# Fitting a helical minibinder to a Collimonas regulator

How do you grip a protein surface that mixes greasy side chains, exposed backbone and charge? Nonpolar groups need a close fit, while polar groups need partners to replace the water they lose. That is the problem posed by this site on an XRE-family helix-turn-helix transcriptional regulator from an unclassified Collimonas.

Every structure and binding outcome here comes from a computer's assessment of the interface, not from measurement.

Target: MVNNYGARLAEALRIAKKDRQELADGIGVSVQAIGQVIAGKTKALTAENSALAAKFLGVDMFWLATGMGKPKIVTKPSSQWPFSISVESFLAIPEEEQNRISEYIEFCVNKWHVAHPPKK

Starting binder, 91 residues: MDEREREREERRERIRERMAELLRKTYLAYQRAREEVRRSPSEEALRKYLREKARFDMAFGLFLDFDASPDEDEGDLDDFEEKLEFAEALL

Each trial makes substitutions in the binder and is compared with the reference, the best design so far.

## The two contact helices

Is the interaction likely to be reinforced by F to L at position 66? The binder's F66, in helix 2, has no steady contact with the target.

Result: No, likely left as is, so the reference stays. Leucine finds no partner either, and the loss of binder A20's contact with target F62 has little apparent cost.

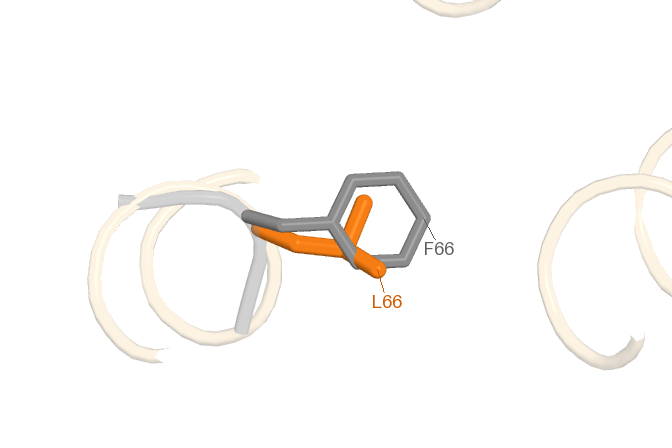
F to L at position 66, with no target residue near enough to draw; close-ups show old side chains gray, new ones orange and target residues blue. Dashes in these pictures mark polar contacts in a single prediction; some don't hold up in repeat predictions, and the text doesn't count them.

What do R to L at position 24, F to I at 56 and L to D at 64 do to binding? The old residues rest against target F62, A47 and M61, and A44, respectively.

Result: They impair predicted binding severely. No reliable pose emerges. Losing an aromatic ring or placing a charge beside A44 could hurt, but the substitutions cannot be judged separately.

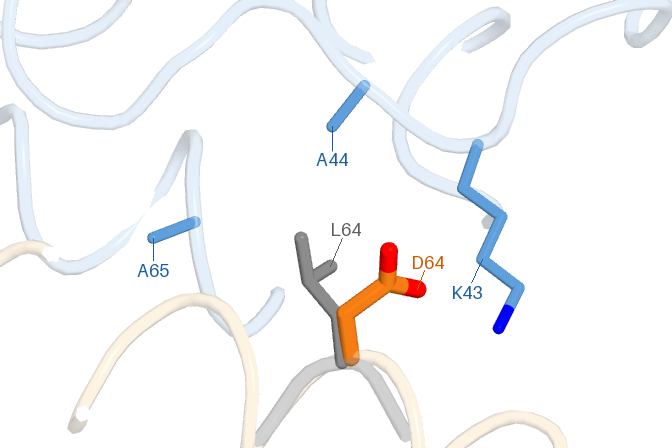
L to D at position 64, beside target K43, A44 and A65.

What is the verdict on L to I at position 23, Y to R at 27 and Y to Q at 30? In helix 1, L23 grazes target A65 and T66, Y27 lies against M61, and Y30 hydrogen-bonds to E48.

Result: Strongly detrimental in the prediction. The binder has no convincing placement, perhaps because removing both tyrosines sacrifices packing and a hydrogen bond together.

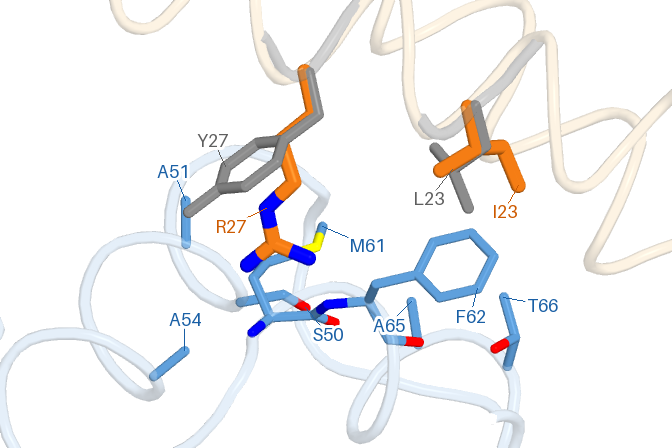
Y to R at position 27 and L to I at 23, near target M61, F62, A65 and T66.

Does A to N at position 20 reduce affinity? This helix 1 alanine nestles against target F62 and M68.

Result: Yes, predicted affinity falls sharply. The model cannot settle on a complex. Asparagine is probably too large and polar for a spot where a methyl group meets greasy neighbors.

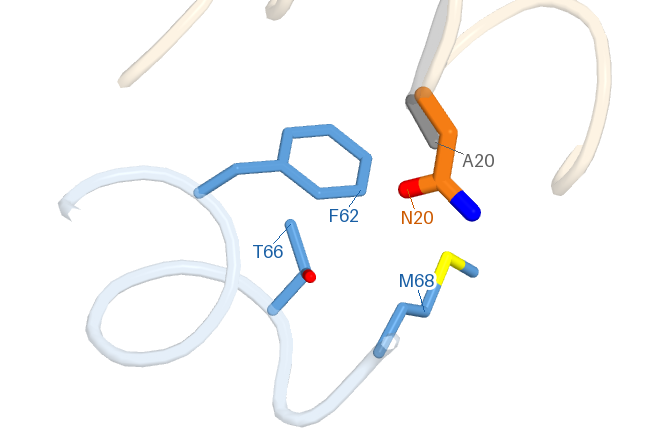
A to N at position 20, with target F62, T66 and M68.

Is R to M at position 24 an improvement? The binder's R24 leans on target F62.

Result: No, a predicted regression. Methionine still touches F62, so the contacts alone do not explain the loss. Arginine's charged tip may interact favorably with the ring.

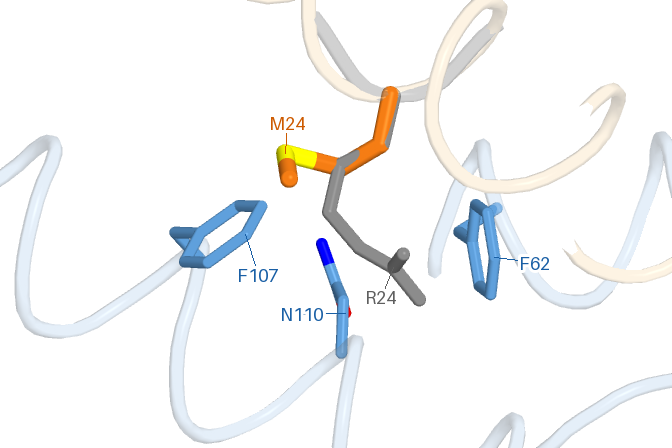
R to M at position 24, with target F62, F107 and N110.

## The aromatic center and its surroundings

Does the binder hold more tightly or more loosely with Y to W at position 27 and F to Y at both 60 and 63? Y27 meets target M61, and F63 meets T66 and M68. F60, in helix 2, sits among target A44, T46, A47, S50, M61 and A65.

Result: Much more loosely, by prediction. No dependable pose is found. All three residues remain aromatic but grow, which suggests limited room somewhere among them.

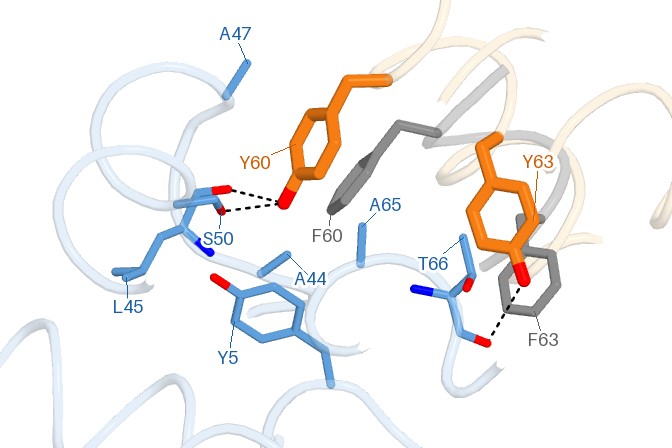
F to Y at positions 60 and 63, near target A44, A47, S50, A65 and T66.

Is the interaction likely to be reinforced by L to I at position 23, F to W at 60 and L to H at 64? L23 brushes target A65 and T66, F60 occupies the patch around A47, and L64 touches A44.

Result: No, likely undermined badly. Yet W60 reaches target Y5 and hydrogen-bonds to the L45 backbone, while H64 meets Y5, A44 and A65. Crowding, or binder R16's new proximity to the like-charged target R8, may outweigh these additions.

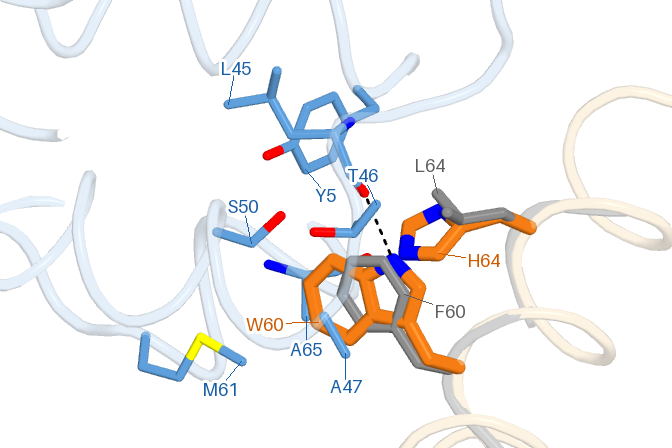
F to W at position 60 and L to H at 64, with target Y5, L45, A47 and A65.

What do R to T at position 16, Y to N at 30 and F to Y at 56 do to binding? R16 touches target M68 and hydrogen-bonds to the T66 backbone, Y30 bonds to E48, and F56 covers A47 and M61.

Result: They greatly impair modelled binding. The placement becomes uncertain. Threonine and asparagine may be too short to preserve the hydrogen bonds, though the added hydroxyl at 56 could also matter.

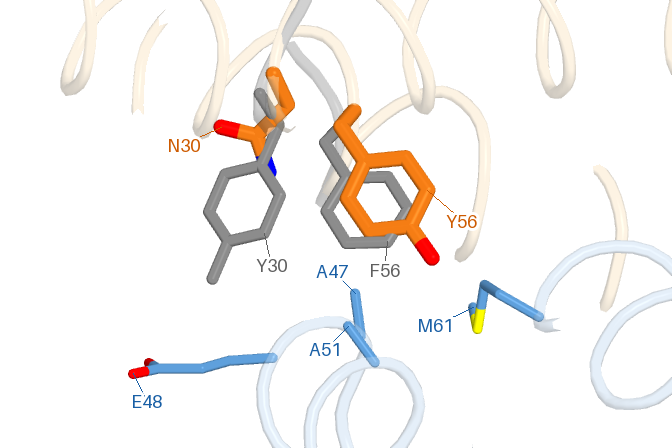
F to Y at position 56 and Y to N at 30, with target A47, E48, A51 and M61.

What is the verdict on F to E at position 60? The binder's ring spans the target surface from A44 and A47 across to M61 and A65.

Result: Predicted to be highly detrimental. No credible complex forms in the model. Glutamate likely gives up the ring's broad packing while forcing a charge into largely nonpolar surroundings.

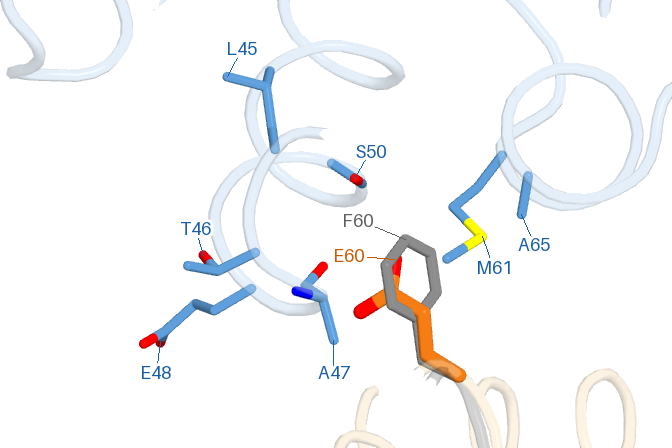
F to E at position 60, among target T46, A47, S50, M61 and A65.

Does F to I at position 63 reduce affinity? This helix 2 ring lies against target T66 and M68.

Result: Yes, computed affinity decreases. Isoleucine keeps T66 but misses M68. Binder L23 and Y27 pick up target F62, while A20 loses it and F60 loses M61. The shorter, branched side chain seems to disturb packing beyond its own position.

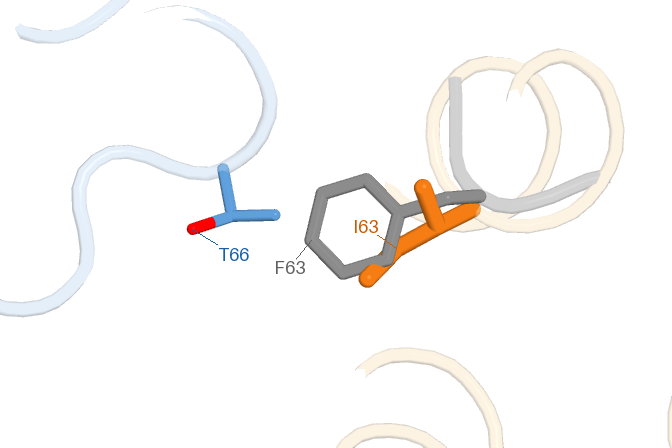
F to I at position 63, beside target T66.

## The target's loop and the interface edges

Are A to S at position 20, L to V at 64 and A to K at 68 an improvement? Binder A20 contacts target F62 and M68, L64 contacts A44, and A68 only skims K43.

Result: No, a modelled regression. The pose shifts, with V64 and K68 both against target K43 and binder Y27 reaching F62. However, S20 loses F62 and F60 loses M61, so edge contacts may come at the center's expense.

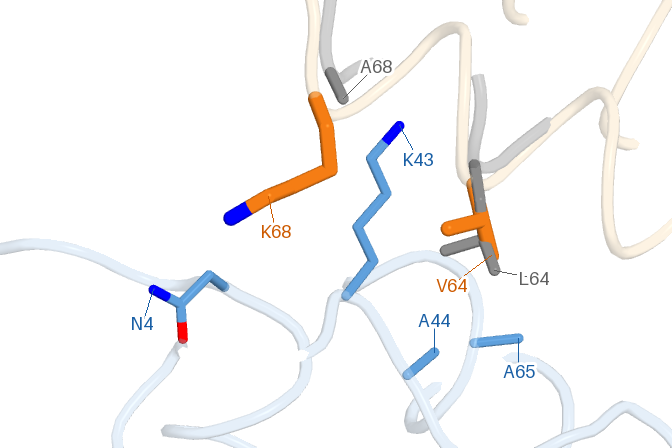
L to V at position 64 and A to K at 68, near target K43, A44 and A65.

Does E to L at position 72 make binding tighter or looser? E72 lies in a binder loop and has no lasting target contact.

Result: Neither; predicted binding is about the same, and the substitution is not kept. Leucine also stays clear of the target, which probably explains the indifference.

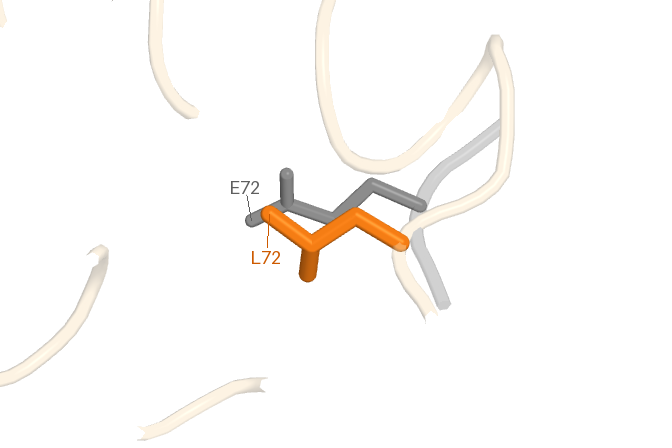
E to L at position 72, with no target residue close enough to draw.

Is the interaction likely to be reinforced by L to R at position 23, L to E at 64 and A to I at 68? L23 grazes target A65 and T66, L64 rests on A44, and A68 brushes K43.

Result: No, likely weakened greatly. There is no trustworthy pose. Either new charge could be costly to bury, but this combination cannot tell us which matters.

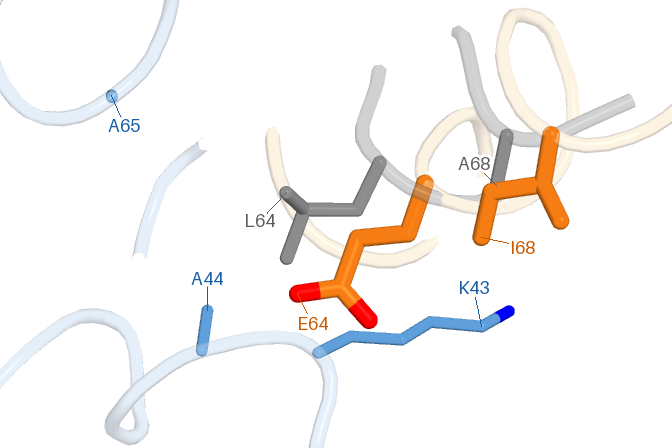
L to E at position 64 and A to I at 68, near target K43, A44 and A65.

What does L to Q at position 64 do to binding? The leucine offers only nonpolar contact, with target A44.

Result: It enhances predicted binding and becomes the reference. Glutamine retains A44 and hydrogen-bonds to the target's A65 backbone, while a shift in pose brings binder A68 against K43. Its neutral amide can donate a hydrogen bond, which the aspartate and glutamate tried here normally cannot, and this plausibly explains the gain.

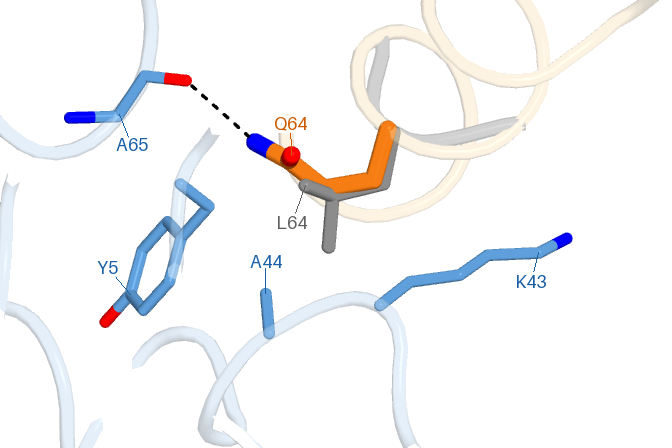
L to Q at position 64, with target Y5, K43, A44 and A65.

What is the verdict on Q to E at position 31, A to T at 68 and E to R at 82? Binder A68 now sits against target K43, while Q31 in helix 1 and E82 in helix 3 lack steady contacts.

Result: Beneficial in the model, and all three join Q64 in the new reference. The pose moves and E31 forms a salt bridge with target K55. T68 only grazes K43, and R82 has no steady partner. The charge pair is the likeliest contributor, although it is not tested alone.

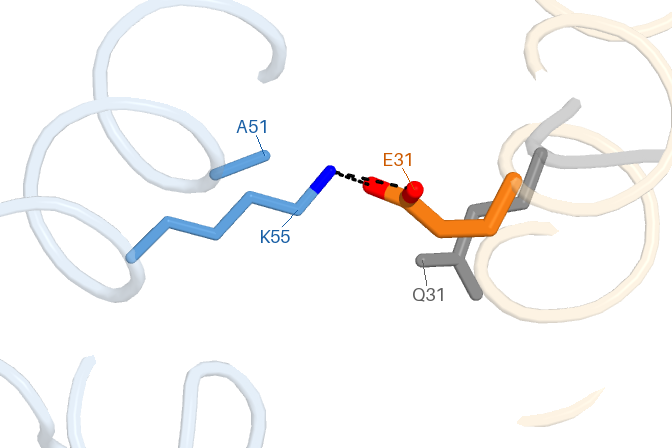
Q to E at position 31, with target A51 and K55.

## Along the contact helices again

Do R to V at position 24, L to N at 28 and F to Y at 60 reduce affinity? R24 meets target F62, L28 lightly touches S89, and F60 fills the patch around A47.

Result: Yes, expected affinity drops steeply. The binder's position is unresolved. Positions 24 and 60 have each proved sensitive alone, so either could contribute.

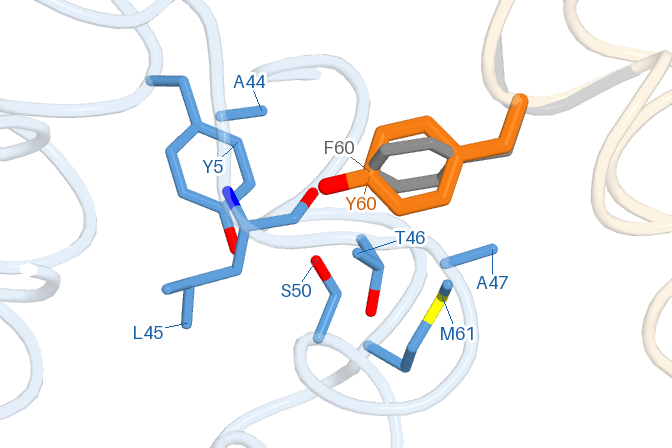
F to Y at position 60, among target Y5, A44, A47, S50 and M61.

Is L to R at position 23 an improvement? The binder's leucine makes only glancing contact with target A65 and T66.

Result: No, a large predicted regression. No well-defined pose remains. Even a lightly contacting position may lack room for a long, charged side chain, or leucine may help the binder's own helices pack.

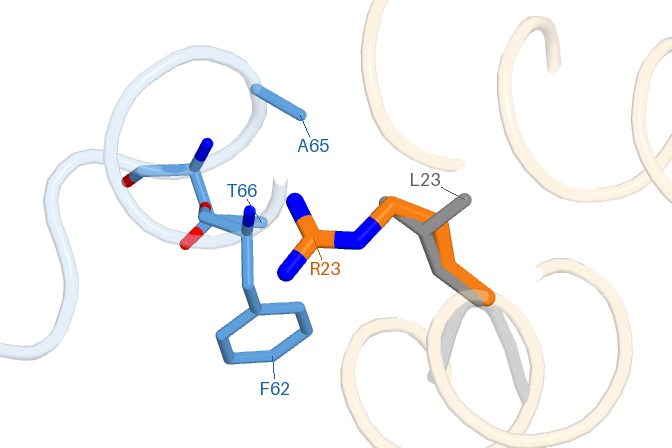
L to R at position 23, near target F62, A65 and T66.

Is binding tighter or looser with E to L at position 17, D to S at 57 and E to M at 74? Binder E17 and E74 have no steady target partners, and D57 skims A47 and E48.

Result: Neither; it is predicted to bind about as well, so the reference stands. L17 grazes target M68, S57 grazes A47, and M74 stays apart. Binder K53 gains a salt bridge with E48 and F63 regains M68, but these contacts bring no clear advantage.

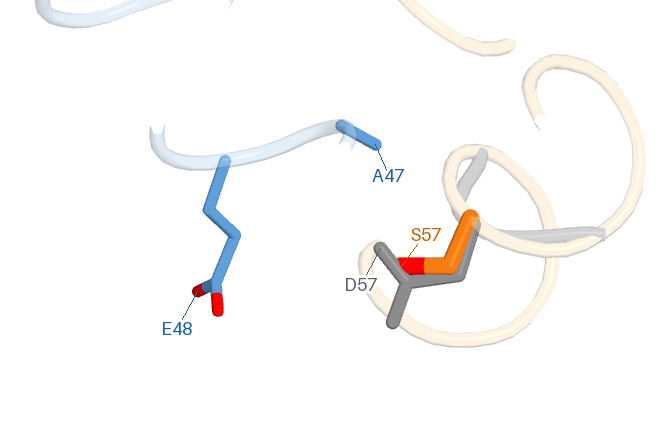
D to S at position 57, beside target A47 and E48.

## What this target wants

The best design carries Q to E at position 31, L to Q at 64, A to T at 68 and E to R at 82. Its predicted binding is far better than the starting binder's, and its interface is modelled with confidence.

Final binder: MDEREREREERRERIRERMAELLRKTYLAYERAREEVRRSPSEEALRKYLREKARFDMAFGLFQDFDTSPDEDEGDLDDFERKLEFAEALL

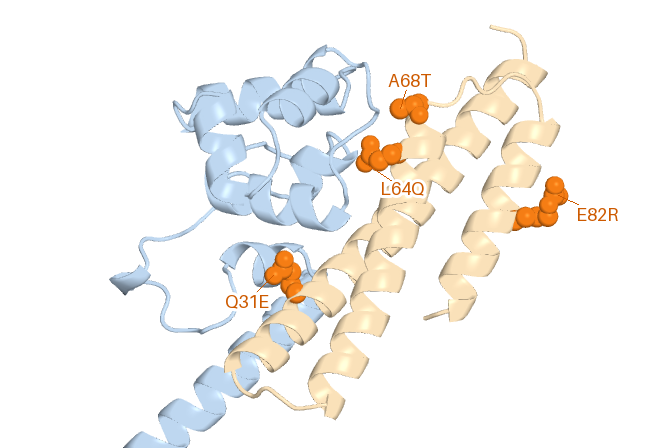
The final complex, with the target pale blue, the binder pale orange and side chains that differ from the start as orange spheres.

The predictions favor a closely fitted nonpolar center. On the binder, that means phenylalanine at 60 and 63, a small alanine at 20, leucine at 23 and arginine at 24 against target F62. Binder Y27 and F56 cover target M61, though they are only changed in combinations.

Around that center, the predictions favor polar groups with specific partners: binder Q64 to the target's A65 backbone and, less certainly, E31 to K55. The design also retains binder R16 to the target's T66 backbone, Y30 and Y49 to E48, and D65 to K43.

They argue against charge at binder positions 23 and 60 and against a bulkier polar residue at 20. Larger rings at 60 and acids at 64 appear only in poorly faring combinations, so they warrant caution. Swapping in nonpolar residues at positions that stay clear of the target offers no predicted gain.